# Designing a minibinder against a CsbD-like protein

How does a small protein hold on to a surface that is mostly charged? That was the problem posed by this site on a CsbD-like protein from Gammaproteobacteria. Arginine and lysine lay among acidic side chains, with only a little nonpolar surface between them. A partner had to accommodate those charges while finding carbon to rest against.

The target sequence: MGYKYYEGNWGEMRARAKLQWDKVSYDELEQTKGNFDELADIIQERYGLDRDDAMAQVEDFFSRY

The starting minibinder, 87 residues long: SPLSEEEKEEIEPKIEDILREIRESGDEEGKDVAIEELVELIEEVVKARGKEISISHDELKSILKEMVGSPDLEVNDILILIEAVSQ

Predicted starting complex, target first:
Amino acid sequence: MGYKYYEGNWGEMRARAKLQWDKVSYDELEQTKGNFDELADIIQERYGLDRDDAMAQVEDFFSRY
Amino acid sequence: SPLSEEEKEEIEPKIEDILREIRESGDEEGKDVAIEELVELIEEVVKARGKEISISHDELKSILKEMVGSPDLEVNDILILIEAVSQ
Repeated sequence: MGYKYYEGNWGEMRARAKLQWDKVSYDELEQTKGNFDELADIIQERYGLDRDDAMAQVEDFFSRY
Repeated sequence: SPLSEEEKEEIEPKIEDILREIRESGDEEGKDVAIEELVELIEEVVKARGKEISISHDELKSILKEMVGSPDLEVNDILILIEAVSQ
């Protein structure tokens, strides 16, 4: 598990994350607990992105909220 | 745009009733009806706020089906979803 987490309340962000990444299930989002690396892992797998692109999406998403 | 406290107080009991109906449904047909009611409530709330919903009816229903499968889902998650789908 990586060291970086969303600093706010992940429970409040899960609905927004589901809208952002429709291919990731709600249960999977919940299990990440806002961990950047875990979310990027799932996004990379589901969207066929390389790691840098997946992490950039995660960082951009959390910077908006 | 955030929901006001007055809006939340009006909407929360309706969401609570529907979530309870979903959880108490003994079959998939009753559950589907209750999820449809939640979709329609969300669409009504977005329209009442003078906004447009950013996703289709079917997409919203699909998302809600996944969300209500979680035992940890709370009323506040639905309030956040309303805000997130409002344009």

Every structure and outcome here was computed, and none was measured in a laboratory.

In the starting model, the binder's third helix laid I63 against target K18 and M67 against target Y26, while its E66 formed a salt bridge with K18. From the fourth helix, binder D77 and E83 paired with target R14 and R16, and binder I80 rested on target E12 and R16. Binder I55 and V85 met target L19.

Each variant was made from, and compared with, the best design so far, which we will call the reference. Positions being changed always belong to the binder.

## 1. Position 66

The first variant changed E to R at position 66, and predicted binding was weaker. The glutamate, in the third helix, had paired with target K18 and hydrogen-bonded to the backbone of target Y26. Arginine reversed the charge, so repulsion from the lysine was a likely cause. The model could not place this variant reliably, however, leaving its contacts unknown.

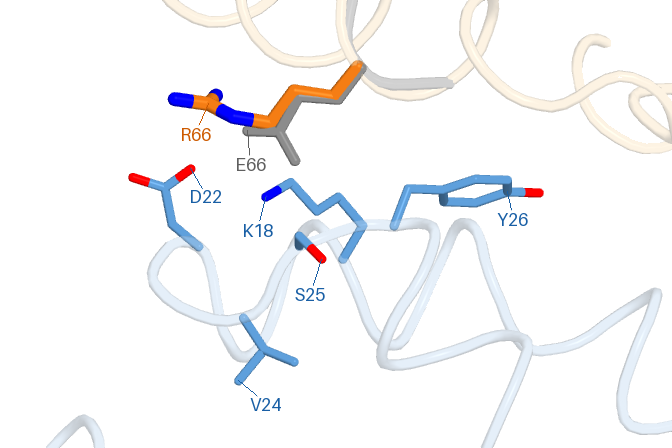
E to R at position 66, laid onto the earlier design's pose near target K18, S25 and Y26, with the old side chain gray, the new one orange and target residues blue. Throughout, dashed lines are the polar contacts of just the one model drawn; the text follows the consensus of the predictions, so the two can differ.

## 2. Positions 80, 81 and 84

Next came I to N at position 80, L to A at position 81 and A to G at position 84, which together weakened predicted binding. All lay in the fourth helix. I80 had rested on target E12 and R16, L81 had grazed target A15, and A84 had grazed target R16 and L19. Each replacement removed nonpolar surface, and glycine may also have loosened the helix. No trustworthy pose emerged, and the changes could not be judged separately.

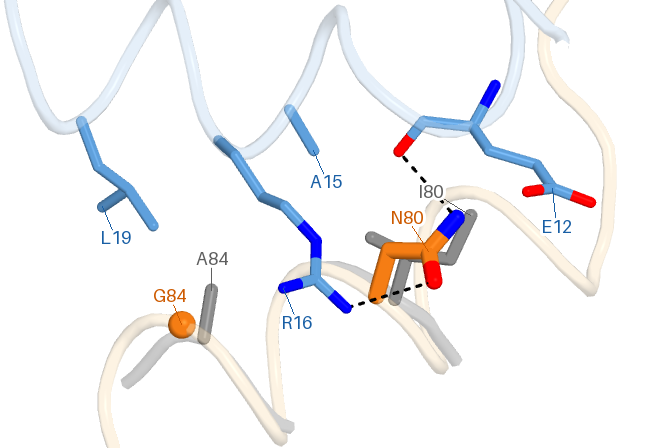
I to N at position 80 and A to G at position 84, with target E12, A15, R16 and L19.

## 3. Position 69

With G to K at position 69, predicted binding became stronger. Neither residue, near the end of the third helix, made a steady contact with the target. The differences appeared nearby: binder E66 settled against target S25, binder M67 reached target K18, and binder S70 gained a hydrogen bond to target D27. Lysine favors a helix more than glycine does, so it may have steadied this stretch. This variant became the reference.

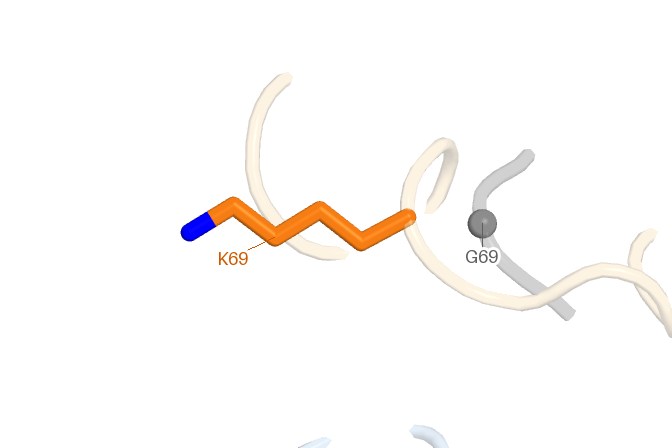
G to K at position 69, with no target residue close enough to draw.

## 4. Position 81

Changing L to V at position 81 gave weaker predicted binding. Leucine had only brushed target A15, and valine brushed A15 and L19. Binder I63 and M67 picked up contacts with those same target residues, but the hydrogen bonds from binder E66 to target Y26 and from binder S70 to target D27 disappeared, as did the packing of binder D77 against Y26. Valine, shorter and branched next to the backbone, perhaps shifted how the helices sat.

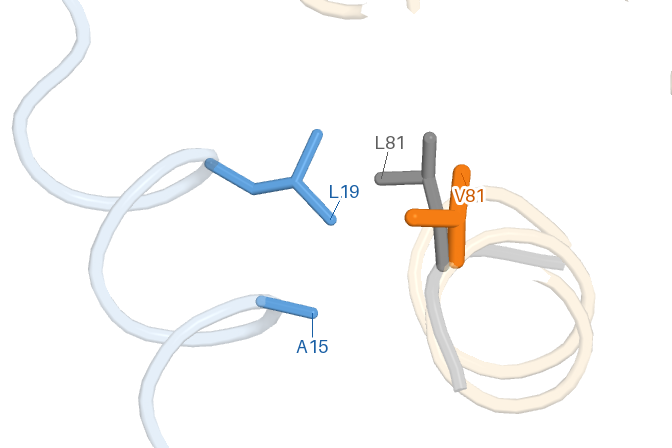
L to V at position 81, beside target A15 and L19.

## 5. Position 80

Predicted binding was weaker with I to T at position 80. Isoleucine had lain across target E12, A15 and R16. Threonine kept A15 and R16 and hydrogen-bonded to the backbone of E12. Meanwhile, binder E66 lost its hydrogen bond to target Y26, binder D77 its packing there, and binder M67 its contact with target K18. The new bond apparently did not repay the loss of a larger nonpolar side chain.

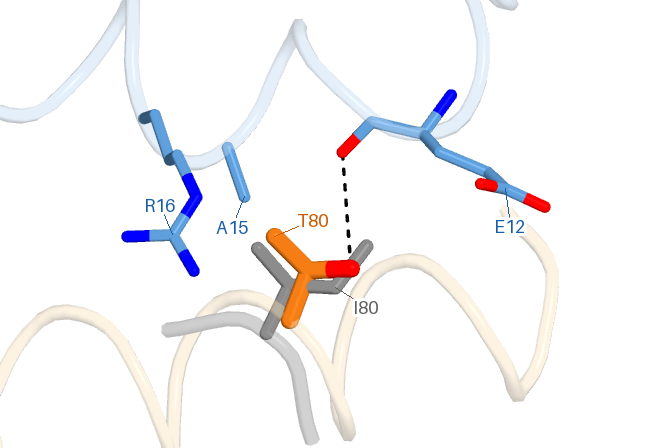
I to T at position 80, with target E12, A15 and R16.

## 6. Position 66

The change from E to D at position 66 strengthened predicted binding. Aspartate, one carbon shorter, kept everything glutamate had offered: the salt bridge to target K18, packing against K18 and S25, and the hydrogen bond to the Y26 backbone. Elsewhere, binder S70 lost its bond to target D27 and binder D77 its packing against Y26, so the contacts did not explain the gain. The new reference carried K69 and D66.

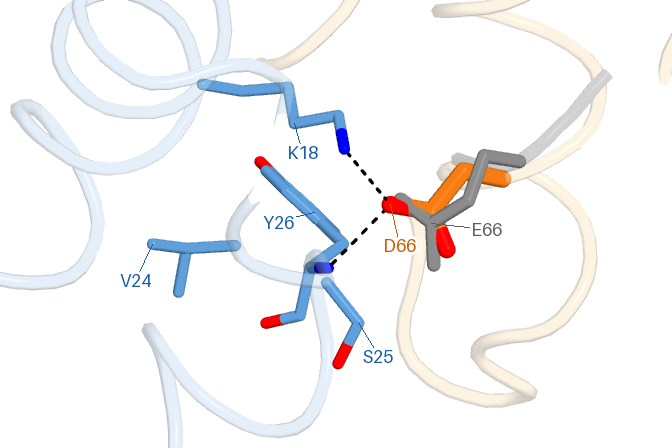
E to D at position 66, with target K18, S25 and Y26.

## 7. Positions 63, 73 and 84

This variant combined I to L at position 63, L to P at position 73 and A to G at position 84, and its predicted binding was weaker. Leucine at 63 still met target K18. Proline, in the loop before the fourth helix, gave up the contact of L73 with target Y26, and glycine no longer grazed target R16. Binder L81 reached target L19, but binder I55 left it, and binder M67 left K18. Thinner packing was a plausible cause, though no single change could be blamed.

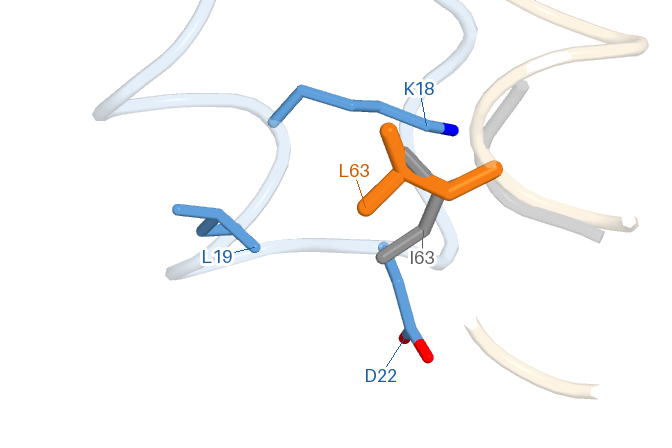
I to L at position 63, near target K18, L19 and D22.

## 8. Position 77

When we come to D to W at position 77, predicted binding was far weaker. The aspartate had formed a salt bridge with target R14 and a hydrogen bond with target Y26. Tryptophan made neither and lay against target G11 and E12. Binder D72 took over the pairing with R14, and binder S70 leaned on Y26, without rescuing the variant. The large ring seemed poorly suited to this polar spot.

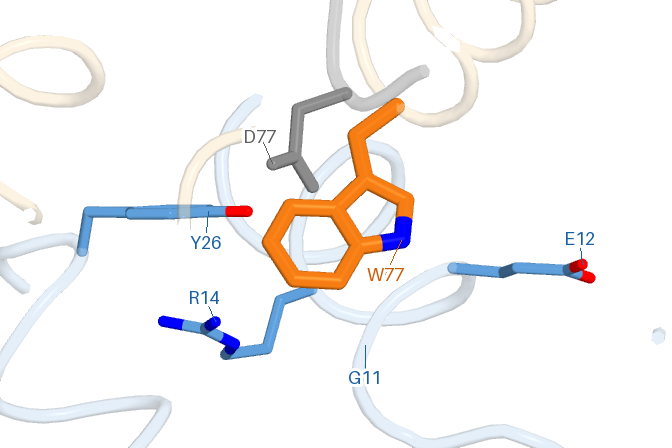
D to W at position 77, with target G11, E12, R14 and Y26.

## 9. Positions 66, 70 and 77

Together, D to Y at position 66, S to P at position 70 and D to S at position 77 made predicted binding much weaker. They removed the carboxylates that had paired with target K18 and R14, and put a rigid proline in the loop beside target Y26 and D27. Any of these could have mattered. The model found no dependable arrangement of the complex, so the explanation remained tentative.

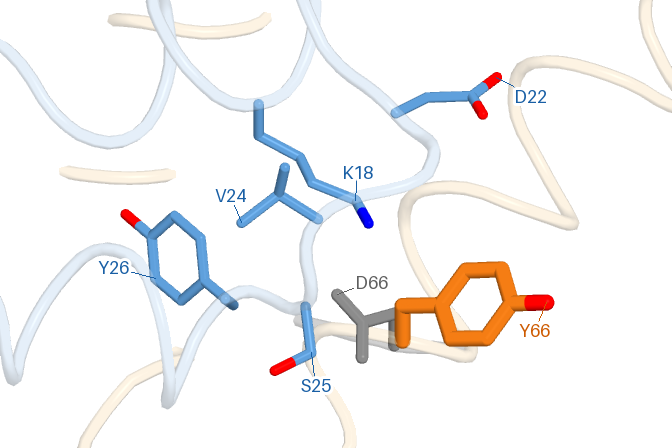
D to Y at position 66, laid onto the earlier design's pose near target K18, S25 and Y26.

## 10. Positions 58, 59 and 72

The next variant made D to P at position 58, E to K at position 59 and D to A at position 72, and predicted binding grew stronger. None of the old side chains had held a steady contact, nor did the proline. But K59, early in the third helix, formed a salt bridge with target D22, and A72, in the loop, rested against target E30. Binder S70 regained its bond to target D27, and both it and binder D77 lay against target Y26.

Shedding negative charge near the target's acids made chemical sense, although the credit could not be divided. All three changes joined the reference.

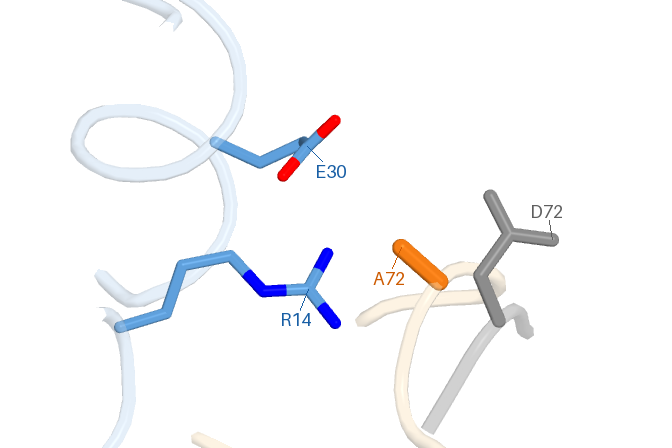
D to A at position 72, with target R14 and E30.

## 11. Position 76

N to Q at position 76 left predicted binding about the same. Both amides, in the fourth helix, only skimmed target E12. The extra length found nothing new, and the reference kept asparagine.

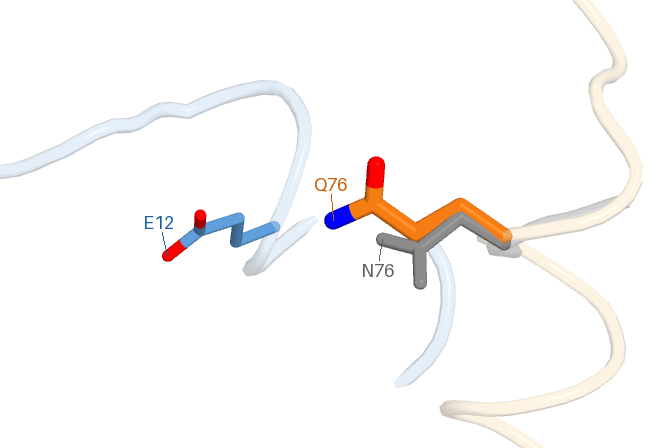
N to Q at position 76, beside target E12.

## 12. Position 47

With K to R at position 47, predicted binding hardly moved. This position in the second helix kept its positive charge and had no steady target contact in either form. Binder A84 slipped off target R16 at no evident cost. The reference stood.

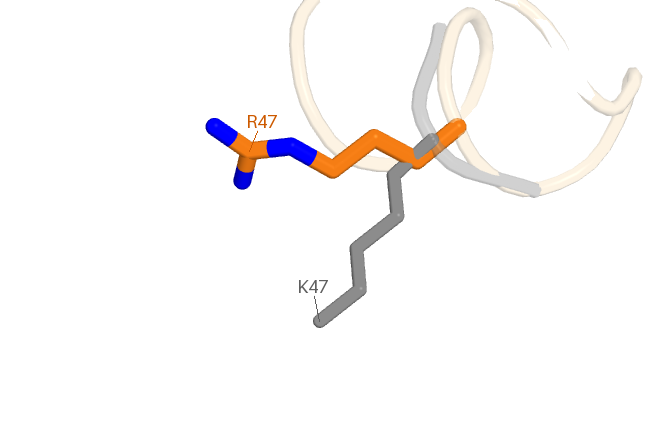
K to R at position 47, with no target residue near enough to show.

## 13. Positions 59, 77 and 80

Combining K to H at position 59, D to Y at position 77 and I to R at position 80 gave far weaker predicted binding. Histidine kept a hydrogen bond to target D22 but lost the salt bridge. Tyrosine, like tryptophan before it, left target R14 and Y26 for G11 and E12. Arginine touched target E12 but gave up A15 and R16.

Contacts gained elsewhere, including a hydrogen bond from binder N76 to E12, did not compensate, and binder M67 and S70 lost their holds on target K18 and D27. The ring at 77 was a reasonable suspect, but it had not come alone.

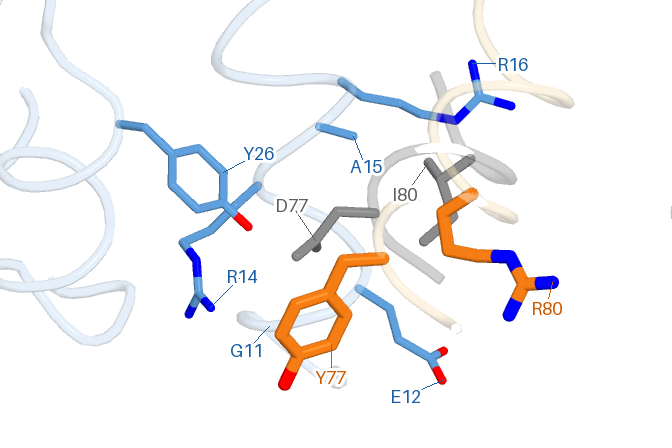
D to Y at position 77 and I to R at position 80, with target G11, E12, R14, A15, R16 and Y26.

## 14. Positions 70, 73 and 81

Predicted binding weakened after S to T at position 70, L to K at position 73 and L to M at position 81. Serine had rested on target Y26 and hydrogen-bonded to target D27, whereas threonine merely brushed them. Lysine abandoned the leucine's contact with Y26 and came near target R14, another positive charge. Methionine sat more firmly on target A15, and binder D66 gained packing against Y26. The loop's looser grip may have outweighed those gains.

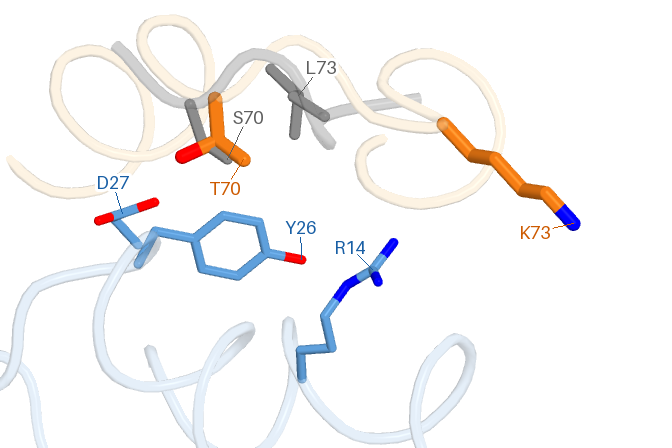
S to T at position 70 and L to K at position 73, with target R14, Y26 and D27.

## 15. Position 86

S to Q at position 86 made no appreciable difference to predicted binding. Neither residue, in the binder's tail, engaged the target steadily. Binder A84 again lost its contact with target R16, which suggested that this contact was dispensable. The change was not kept.

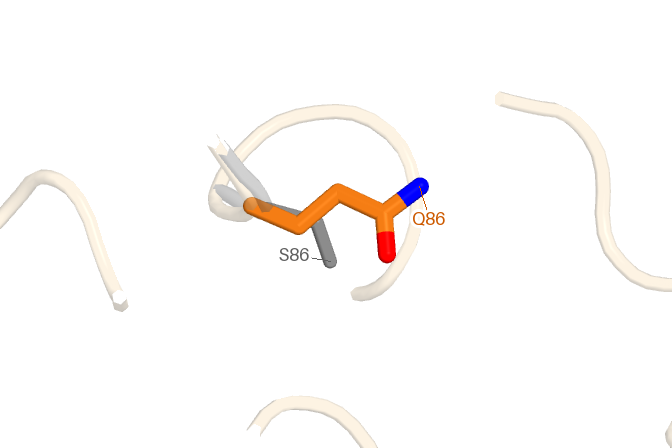
S to Q at position 86, with no target residue within drawing range.

## 16. Position 77

After D to Q at position 77, predicted binding was essentially unchanged. Glutamine lost the salt bridge to target R14 and the packing against target Y26, and binder S70 and A84 lost packing too. Yet it kept the hydrogen bond to Y26 and added one to the backbone of target G11, against which it also rested.

So the negative charge was not indispensable. What aspartate and glutamine shared, and the aromatic replacements lacked, was a modest size and that bond to Y26. The reference retained aspartate.

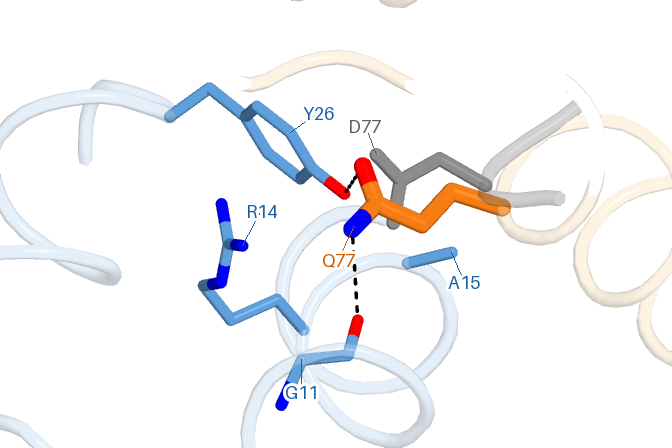
D to Q at position 77, with target G11, R14, A15 and Y26.

## 17. Position 66

Changing D to E at position 66 yielded about the same predicted binding. Glutamate preserved the salt bridge with target K18, the contact with S25 and the bond to the Y26 backbone, though it no longer lay along K18. At target L19, binder L81 replaced binder I55. The earlier advantage of aspartate thus did not recur in this background, suggesting that the carboxylate mattered more than its reach. D66 stayed.

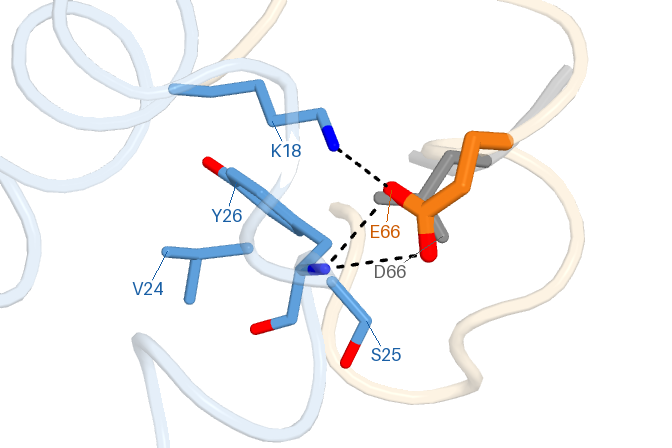
D to E at position 66, with target K18, S25 and Y26.

## 18. Positions 66, 70 and 80

With D to E at position 66, S to T at position 70 and I to E at position 80, predicted binding fell sharply. E66 kept its polar contacts, and T70 rested on target Y26 without the bond to target D27. E80 left target A15 and R16 and placed its charge beside that of target E12. Binder L81 gained packing on A15 and L19, but binder I55 left L19 and binder E83 lost its salt bridge with R16.

Because the change at 66 had been neutral alone, suspicion fell on the other two, with repulsion at 80 a plausible contributor.

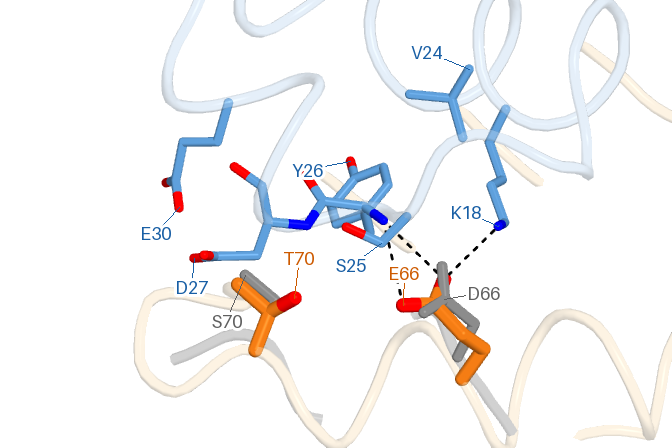
D to E at position 66 and S to T at position 70, with target K18, S25, Y26, D27 and E30.

## What this target wants

The best design was variant 10, which carried P58, K59, D66, K69 and A72. Its predicted binding was far stronger than that of the start, and its interface was modelled with confidence.

Its sequence: SPLSEEEKEEIEPKIEDILREIRESGDEEGKDVAIEELVELIEEVVKARGKEISISHPKLKSILKDMVKSPALEVNDILILIEAVSQ

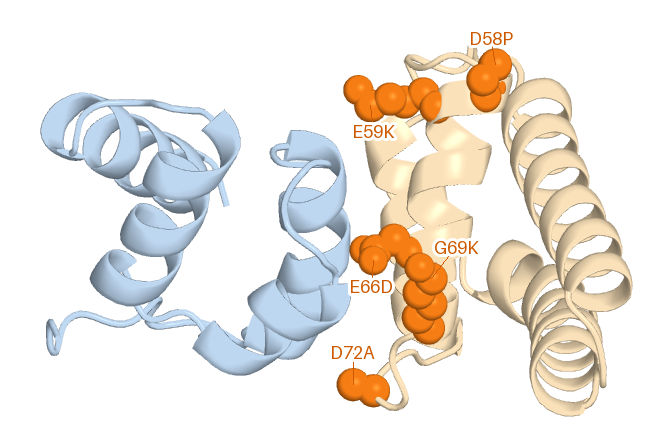
The final complex, with the target pale blue, the binder pale orange and the side chains that differ from the start as orange spheres.

The predictions favored an acid at binder position 66, facing target K18 and the backbone of Y26. At binder 77 they favored a modest polar side chain that hydrogen-bonded to target Y26, whether aspartate or glutamine. At binder 80, isoleucine across target E12, A15 and R16 outperformed every replacement tried, although only threonine was tested alone.

Around these positions, binder I63, M67 and L73 covered target K18 and Y26, binder I55 and V85 covered target L19, and binder E83 paired with target R16. Serine at 70 supplied a hydrogen bond to target D27. Lysine was preferred to glycine at 69, and leucine to valine at 81, probably for indirect reasons. Lysine at 59 opposite target D22 and alanine at 72 beside target E30 were favored as a group with P58.

The predictions argued against a positive charge at 66, a large aromatic ring at 77, and a polar or charged residue at 80. On this charged surface, the favored binder set complementary polar groups beside the target's charges while keeping nonpolar side chains against the carbon between them.